The target was a cyanovirin-N domain-containing protein from sordariomyceta.

Target sequence: MHFNFPVVLTTLALATAATADRLIVNHYGFLSGNTYTGTFVTKYDSYIIGNVDGCHTNPGVPALNRLCMDFGKRRGHFTFNGQGKRCLKETSNDFAHCSDDFAWATCSKLYYDEVKCTW

Starting nanobody, numbered sequentially along the chain: QVQLVESGGGLVQAGGSLRLSCAASGSTLPFLAMGWYRQAPGKQREVVATSFIGGVTNYADSVKGRFTISRDNDKNTVDLQMNNLKPEDTADYYCRAKDFDDFSDGLSYWGQGTQVTVSS

Computed backbone of the complex, before any changes:
């Protein structure tokens, strides 16, 4: 049993796996730096955020107050209004083919799944 | 509807400077990338400089050290400061904005172009 909701109080059992949120990240690796863009996925819909490197307040997902990503540590956390901190961990890092506009970059699709916070 | 409007082109003497500006309207999010391309008569269009969301910039080798791209996400503008211009920089210059996409060739928006002519 364990938790949580936009108006939530979540009563949780194994529902955490079925209701877990996820961040899907496009990583563009350049010699001069990295760009990370993201799509936040809930059970209701998917929301394009844009830049997800670092911390963002009100990143354009309904009721999502804060999203912080640390791609160097392959983890992150987020908070919906009225809820406690929820955590993300990288679960896959898949090579992708860049579009022709980014042929000089490396491209990867990163999947960040919700996990119990340990940080 | 996204629209891009370039300005700042013109005729300049070799060694001179110009600043190109591009304003985007009709978008609620910053673009993944905004940048400048150019096409000289009889040549293929080439990338000049690109500014990516998050602050990464790229330049063509032929313009490094002379051109500077800058981006203002609040105004949805991208500028190209062009210094020490050479006759070889003569071309039509096009602003481009690329929306977020899943690594596929997604929506790109192009301006109408602005002519730069560098006389010797």
């Amino acid at each position: 049993m364990h938790f949580n909701f936009p108006v939530v109080l979540t009563t949780l059992a194994l529902a955490t796996a079925a209701t877990a949120d996820r961040l899907i990240v496009n990583h563009y690796g350049f010699l001069s730096g990295n760009t990370y863009t993201g799509t936040f996925v809930t059970k209701y819909d998917s929301y394009i955020i844009g830049n997800v490197d670092g911390c963002h307040t009100n990143p354009g997902v309904p009721a999502l107050n804060r999203l912080c990503m640390d791609f160097g540590k392959r983890r992150g956390h987020f908070t919906f209004n009225g809820q406690g901190k929820r955590c993300l961990k990288e679960t896959s890092n898949d090579f992708a083919h860049c579009s022709d506009d980014f042929a000089w970059a490396t491209c990867s699709k990163l999947y960040y799944d919700e996990v119990k916070c340990t940080w | 509807q996204v629209q891009l409007v370039e300005s700042g082109g013109g005729l300049v003497q070799a060694g001179g400077s110009l600043r190109l500006s591009c304003a985007a309207s009709g978008s609620t999010l910053p673009f993944l990338a905004m940048g400048w391309y150019r096409q000289a008569p009889g040549k293929q269009r080439e990338v000049v400089a690109t500014s990516f969301i998050g602050g990464v910039t790229n330049y063509a080798d032929s313009v490094k050290g002379r051109f500077t791209i800058s981006r203002d996400n609040d105004k949805n503008t991208v500028d190209l400061q062009m210094n020490n211009l050479k006759p070889e920089d003569t071309a039509d210059y096009y602003c481009r904005a690329k929306d977020f996409d899943d690594f596929s060739d997604g929506l790109s928006y192009w301006g109408q172009g602005t002519q730069v002519t560098v006389s010797s």

Every structure and binding effect described here was a computational prediction rather than a measurement.

The mutant F100T/F103K was classified as strongly affinity-reducing in prediction, relative to the starting design, which served as the template. Both replacements lay in CDR3, where F100 had rested against target T37 and G50, and F103 against N26, Y28, A96, C107, S108 and K109. The mutant could not be placed reliably. Two aromatic surfaces were gone, and the new lysine may have been unwelcome beside target K109.

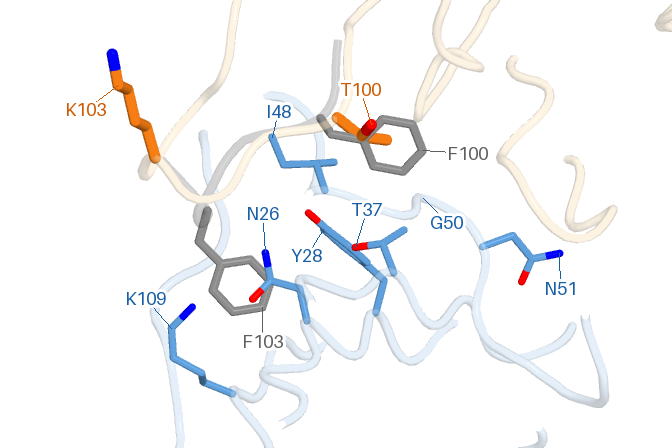
F100T/F103K laid onto the template's pose near target Y28, T37 and K109, with old side chains gray, new ones orange and target residues blue. Throughout, dashed lines are the polar contacts of just the one model drawn; the text counts only contacts that most of the models share.

With L32F/I53P/N58F swapped in, the nanobody became a much weaker predicted binder, with no dependable pose. Its L32, in CDR1, had lain against target Y28 and F102. In CDR2, I53 had made a backbone hydrogen bond to target T35, while N58 only grazed the target. Proline restricts the backbone and the phenylalanines added bulk, but their effects could not be separated.

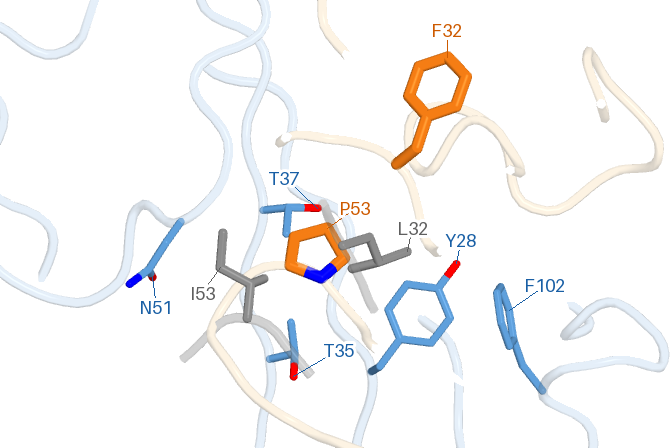
L32F and I53P with target Y28, T35, N51 and F102.

Against the template, F52A/F103Q was predicted to underperform. The binder's F52, in CDR2, had met an aromatic cluster of target F30, F102 and W104. The mutant's position was uncertain, but alanine and glutamine would both offer less nonpolar surface than the rings they replaced.

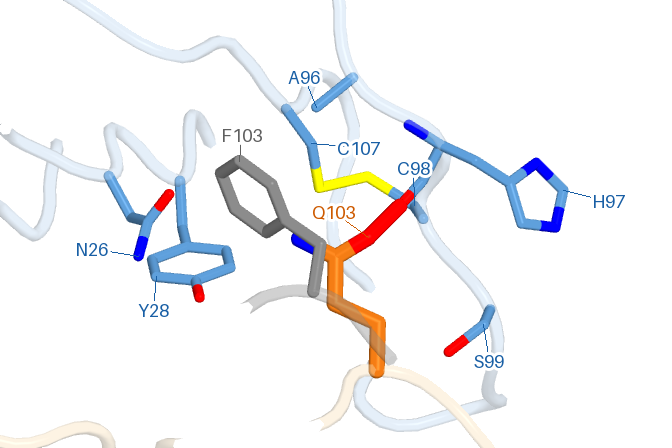
F103Q with target N26, Y28, A96 and C107.

The mutant F52M/I53L was predicted to be affinity-enhancing and became the template. Its M52 kept target F30 and F102, gave up W104 and reached T35. Its L53 lost the backbone hydrogen bond to target T35 but added G50 to the contact with N51. Flexible methionine may have fitted the aromatic cluster more easily than a rigid ring, although neither replacement was tested alone.

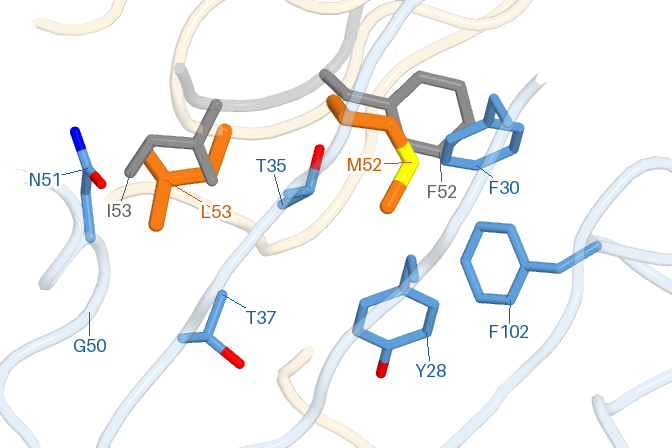
F52M/I53L with target F30, T35, G50, N51 and F102.

Introducing L32G/L53G/N58H left a far weaker binder in the model, and no trustworthy pose. The glycines removed the side chains that had covered target Y28, F102, G50 and N51, and probably loosened both loops. Histidine replaced an asparagine that, in this template, hydrogen-bonded to target S32 and lay against F30 and W104.

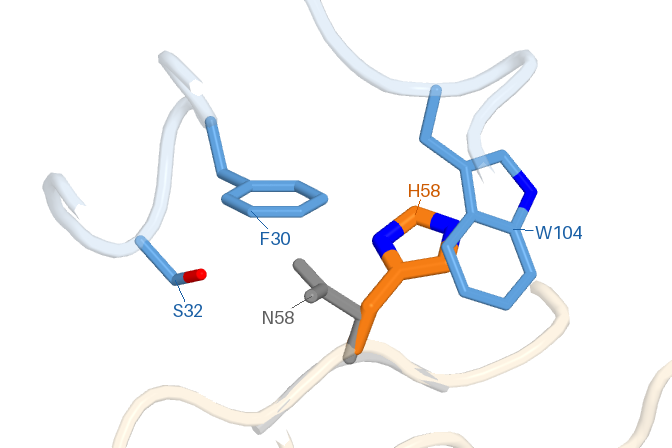
N58H laid onto the template's pose near target F30, S32 and W104.

The pair M52F/D101L fell short of the template in predicted affinity. The restored phenylalanine touched target F30 and F102 but not T35. In CDR3, the binder's D101 had hydrogen-bonded to target Y28 and S99 and, through a backbone interaction, to N26; leucine held no lasting contact. The bond from binder N58 to target S32 also disappeared, so lost polar anchoring plausibly contributed.

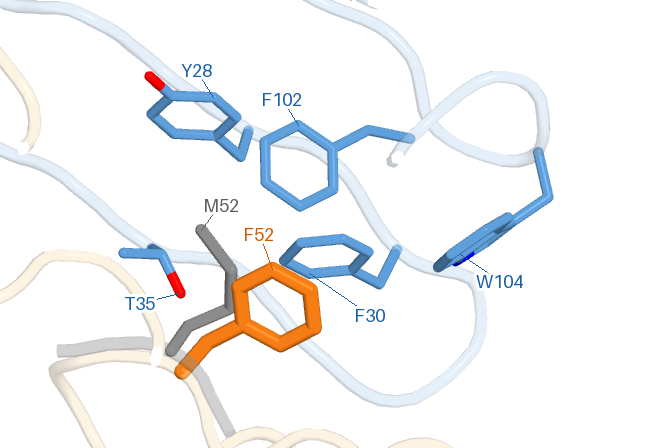
M52F with target F30, T35 and F102.

For D101L/F103V, the computed classification was affinity-reducing. The binder's L101 now found target I48, but the aspartate's hydrogen bonds were gone, and V103 engaged nothing consistently. Valine was apparently too short to fill the site the phenyl ring had occupied.

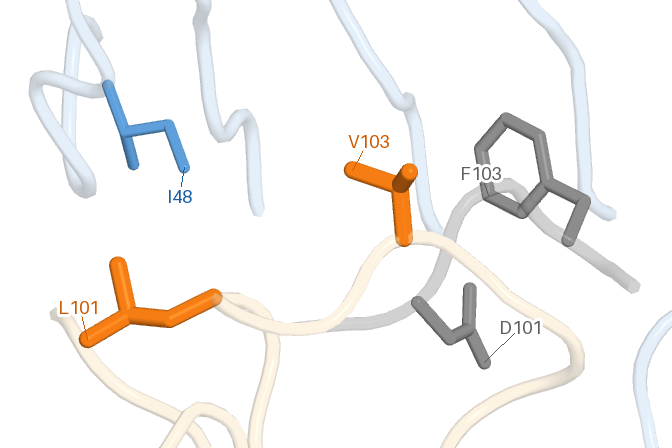
D101L/F103V near target I48, with the old binder laid onto the new pose.

Swapping in D101Q/F103I gave a weaker predicted binder. Isoleucine preserved the phenylalanine's contacts except that with target K109, whereas glutamine merely brushed N26 and made none of the aspartate's hydrogen bonds. This suggested that polarity alone was insufficient at binder position 101, though the smaller residue at 103 may have shared the cost.

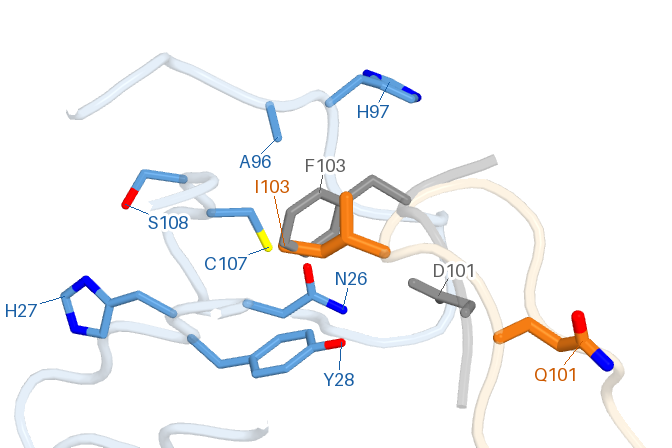
D101Q/F103I with target N26, Y28, A96 and C107.

Set beside the template, L32G/M52F was predicted to underperform by a wide margin, and its pose was unresolved. Both replaced residues had touched target F102, and binder L32 had also covered Y28. Since phenylalanine at 52 had supported a defined pose in earlier designs, the loss of the leucine was the likelier cause.

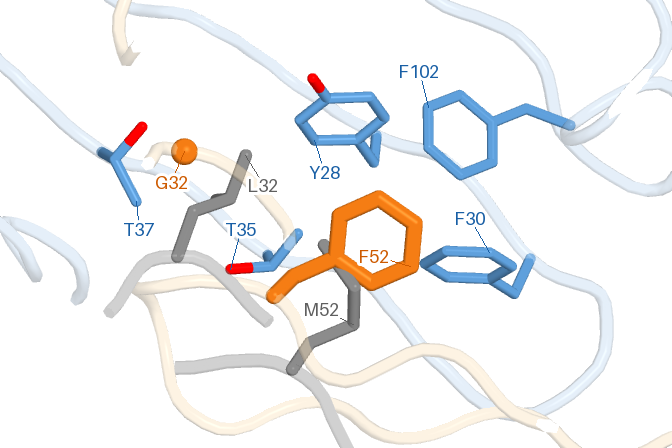
L32G/M52F with target Y28, F30 and F102.

The mutant M52F/F103A was classed as sharply affinity-reducing in the model. No reliable placement emerged, but a methyl group could hardly have spanned the surface from target Y28 to K109. Again, the reversion at binder position 52 seemed the lesser change.

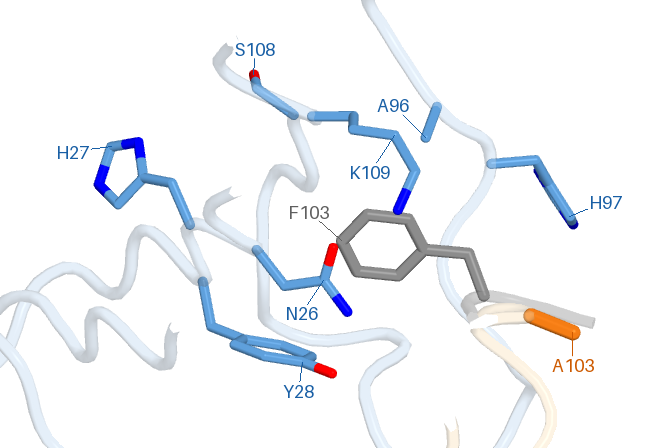
F103A laid onto the template's pose near target Y28, A96 and K109.

With V56F/F103P, the nanobody ended up a much weaker predicted binder of uncertain orientation. Its V56, in CDR2, had sat against target F30, G33 and N34, where a ring may have been too large. Proline at 103 removed the aromatic contact and probably constrained CDR3.

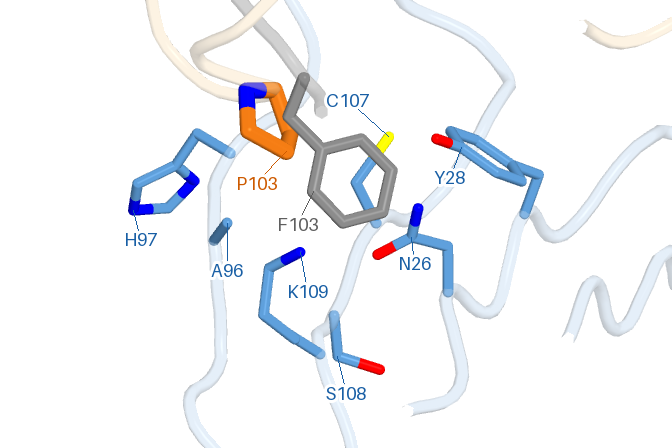
F103P with target N26, Y28, A96 and K109.

The replacements F100N/D102Q ranked below the template in predicted binding. The binder's N100 only skimmed target T37, I48 and G50, which phenylalanine had covered. Its Q102 exchanged a salt bridge with target K109 for a hydrogen bond to T39. The unchanged binder D101 and F103 both lost target Y28, suggesting that the loop had shifted.

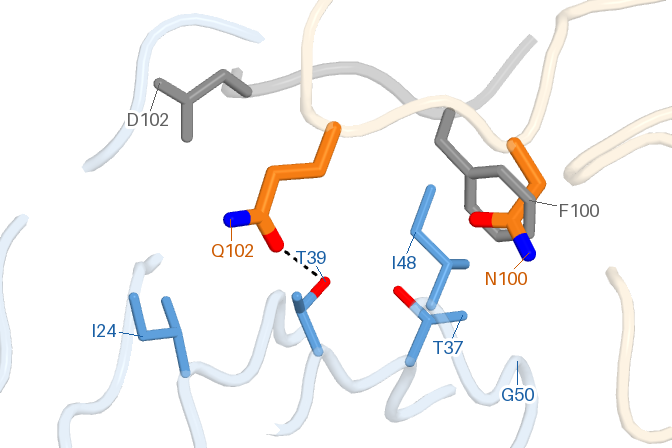
F100N/D102Q near target T37, T39 and I48, with the old binder laid onto the new pose.

The mutant R96L/F100L was classified by prediction as affinity-enhancing and was carried forward as the template. In CDR3, L96 gave up the arginine's salt bridge to target D101 without gaining a partner, and L100 kept target T37 and G50 but not I48. These contacts did not explain the gain, although they suggested that position 100 needed no aromatic ring.

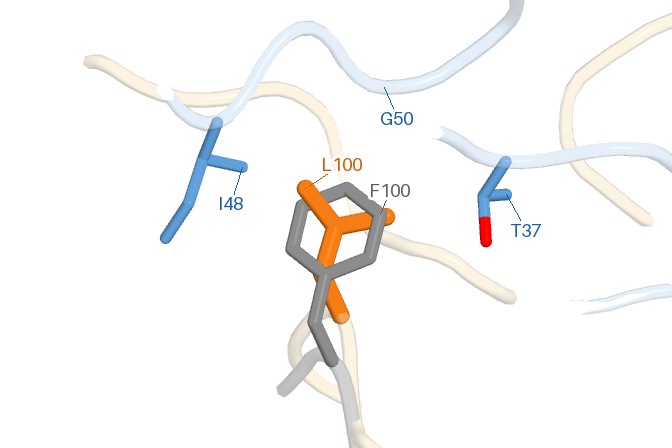
F100L with target T37, I48 and G50.

Substituting L53R/G54K/V56K produced a far weaker binder in the calculation, with no credible pose. These CDR2 positions had faced an uncharged stretch of the target, including F30, G33, G50 and N51. The long cationic side chains probably crowded it, with no acidic partner there to repay their loss of water.

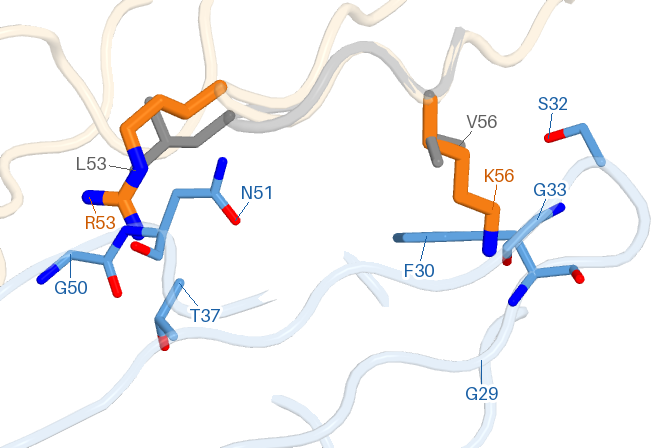
L53R and V56K laid onto the template's pose near target F30, G33 and N51.

Compared with the template, L53I/L96R/S104V was predicted to outperform it, and took its place. The binder's I53 touched target G50 and N51 as leucine had, R96 restored the salt bridge to target D101, and V104, like serine, only grazed target S99. Binder L29 also gained target I48. The recovered ion pair was an attractive explanation, but it was not isolated, and the preceding template had improved while losing it.

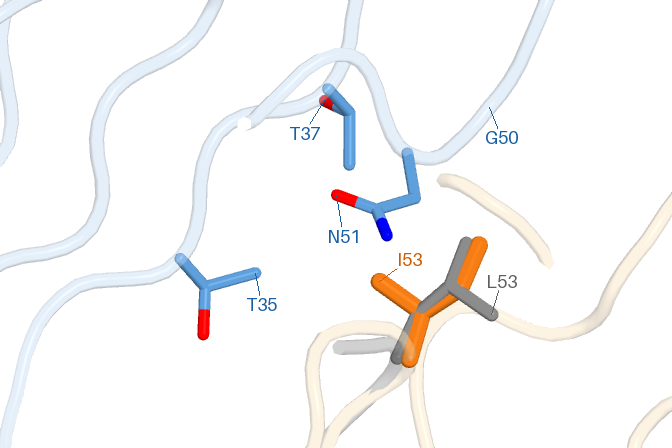
L53I with target T35, G50 and N51.

For L29F/L32S/D101N, the predicted class was strongly affinity-reducing. In CDR1, F29 lost the leucine's contact with target I48, and S32 scarcely reached Y28 and no longer met F102. The binder's N101, although close to aspartate in shape, lacked the hydrogen bonds to target Y28 and S99. Nonpolar and polar anchors were thus lost together.

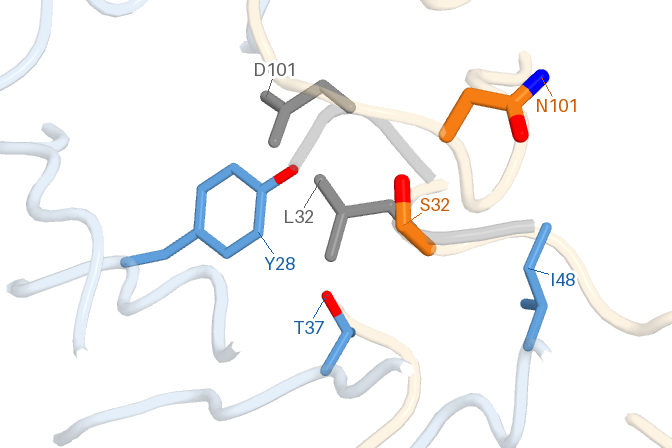
L32S and D101N near target Y28 and I48, with the old binder laid onto the new pose.

Once L32V/F103D was swapped in, the nanobody was expected to bind more weakly. Its V32 still met target Y28 and F102, while D103 traded the ring's broad contact for a salt bridge to target K109. An exposed ion pair probably could not replace that buried surface, and contacts elsewhere, including binder L29 with target I48, were also lost.

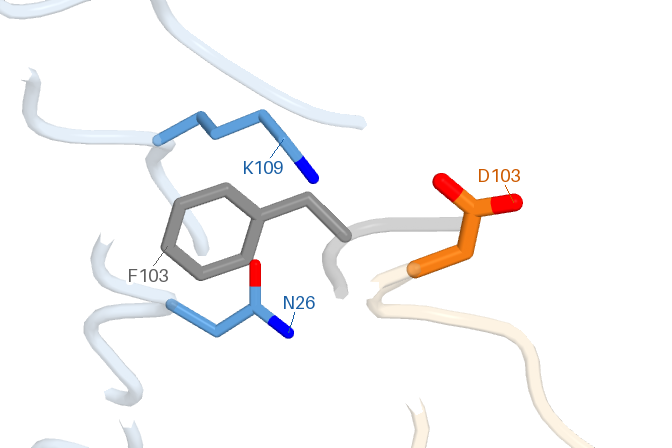
F103D near target N26 and K109, with the old binder laid onto the new pose.

The pair K98I/S108D stood far below the template in predicted affinity. The binder's K98, in CDR3, had formed a salt bridge with target D101 and lain against F102; isoleucine retained only an uncharged contact with that aspartate. The binder's S108 had been at the fringe of target D101, and D108 made no persistent contact. Removing a positive charge and adding a negative one probably both worked against this acidic loop.

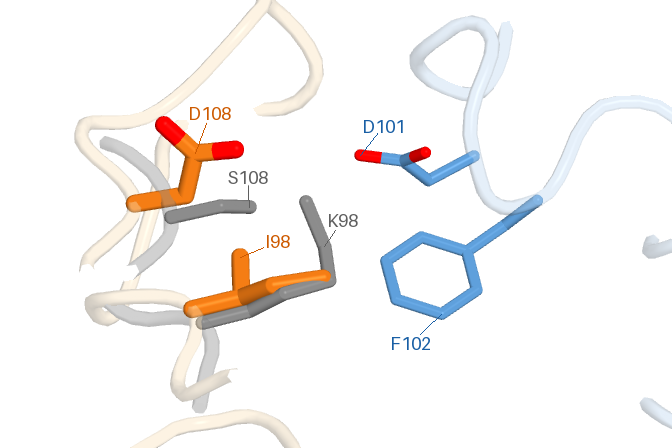
K98I/S108D with target D101 and F102.

The best design overall was the last template, which differed from the start by F52M/F100L/S104V, positions 53 and 96 having reverted. It was predicted to bind far better than the starting nanobody, through a confidently modelled interface.

Final sequence: QVQLVESGGGLVQAGGSLRLSCAASGSTLPFLAMGWYRQAPGKQREVVATSMIGGVTNYADSVKGRFTISRDNDKNTVDLQMNNLKPEDTADYYCRAKDLDDFVDGLSYWGQGTQVTVSS

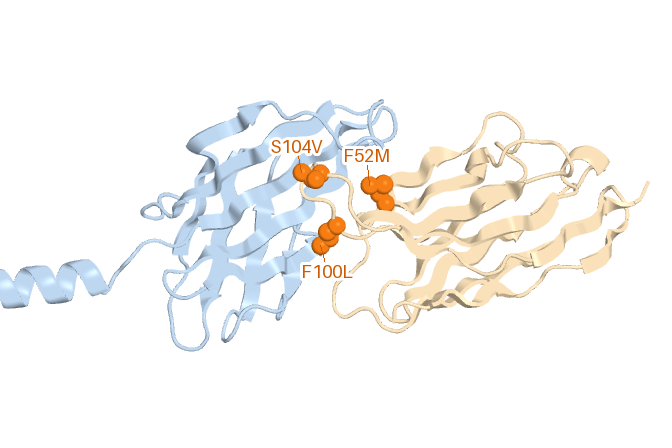
The whole final complex, with the target pale blue, the binder pale orange and side chains differing from the start as orange spheres.

For this target, the predictions favored nonpolar anchors supported by well-placed charges, although no replacement was examined alone. Binder position 103 was best served by phenylalanine, spread over the site around target Y28, A96 and K109; every mutant that replaced it fared worse. The preferred design had L32 against target Y28 and F102, M52 against F30, T35 and F102, and L100 against T37. Leucine or isoleucine suited binder position 53, and compact V56 suited the turn around target G33.

Among polar groups, the predictions favored binder D101 for hydrogen bonds to target Y28 and S99, binder D102 opposite target K109, and binder K98 opposite target D101, with less certain help from R96. They disfavored glycine or serine at binder position 32, small or polar residues at 103, proline at 53 or 103, a cluster of positive charges in CDR2, and a shift toward negative charge beside the target's acidic loop.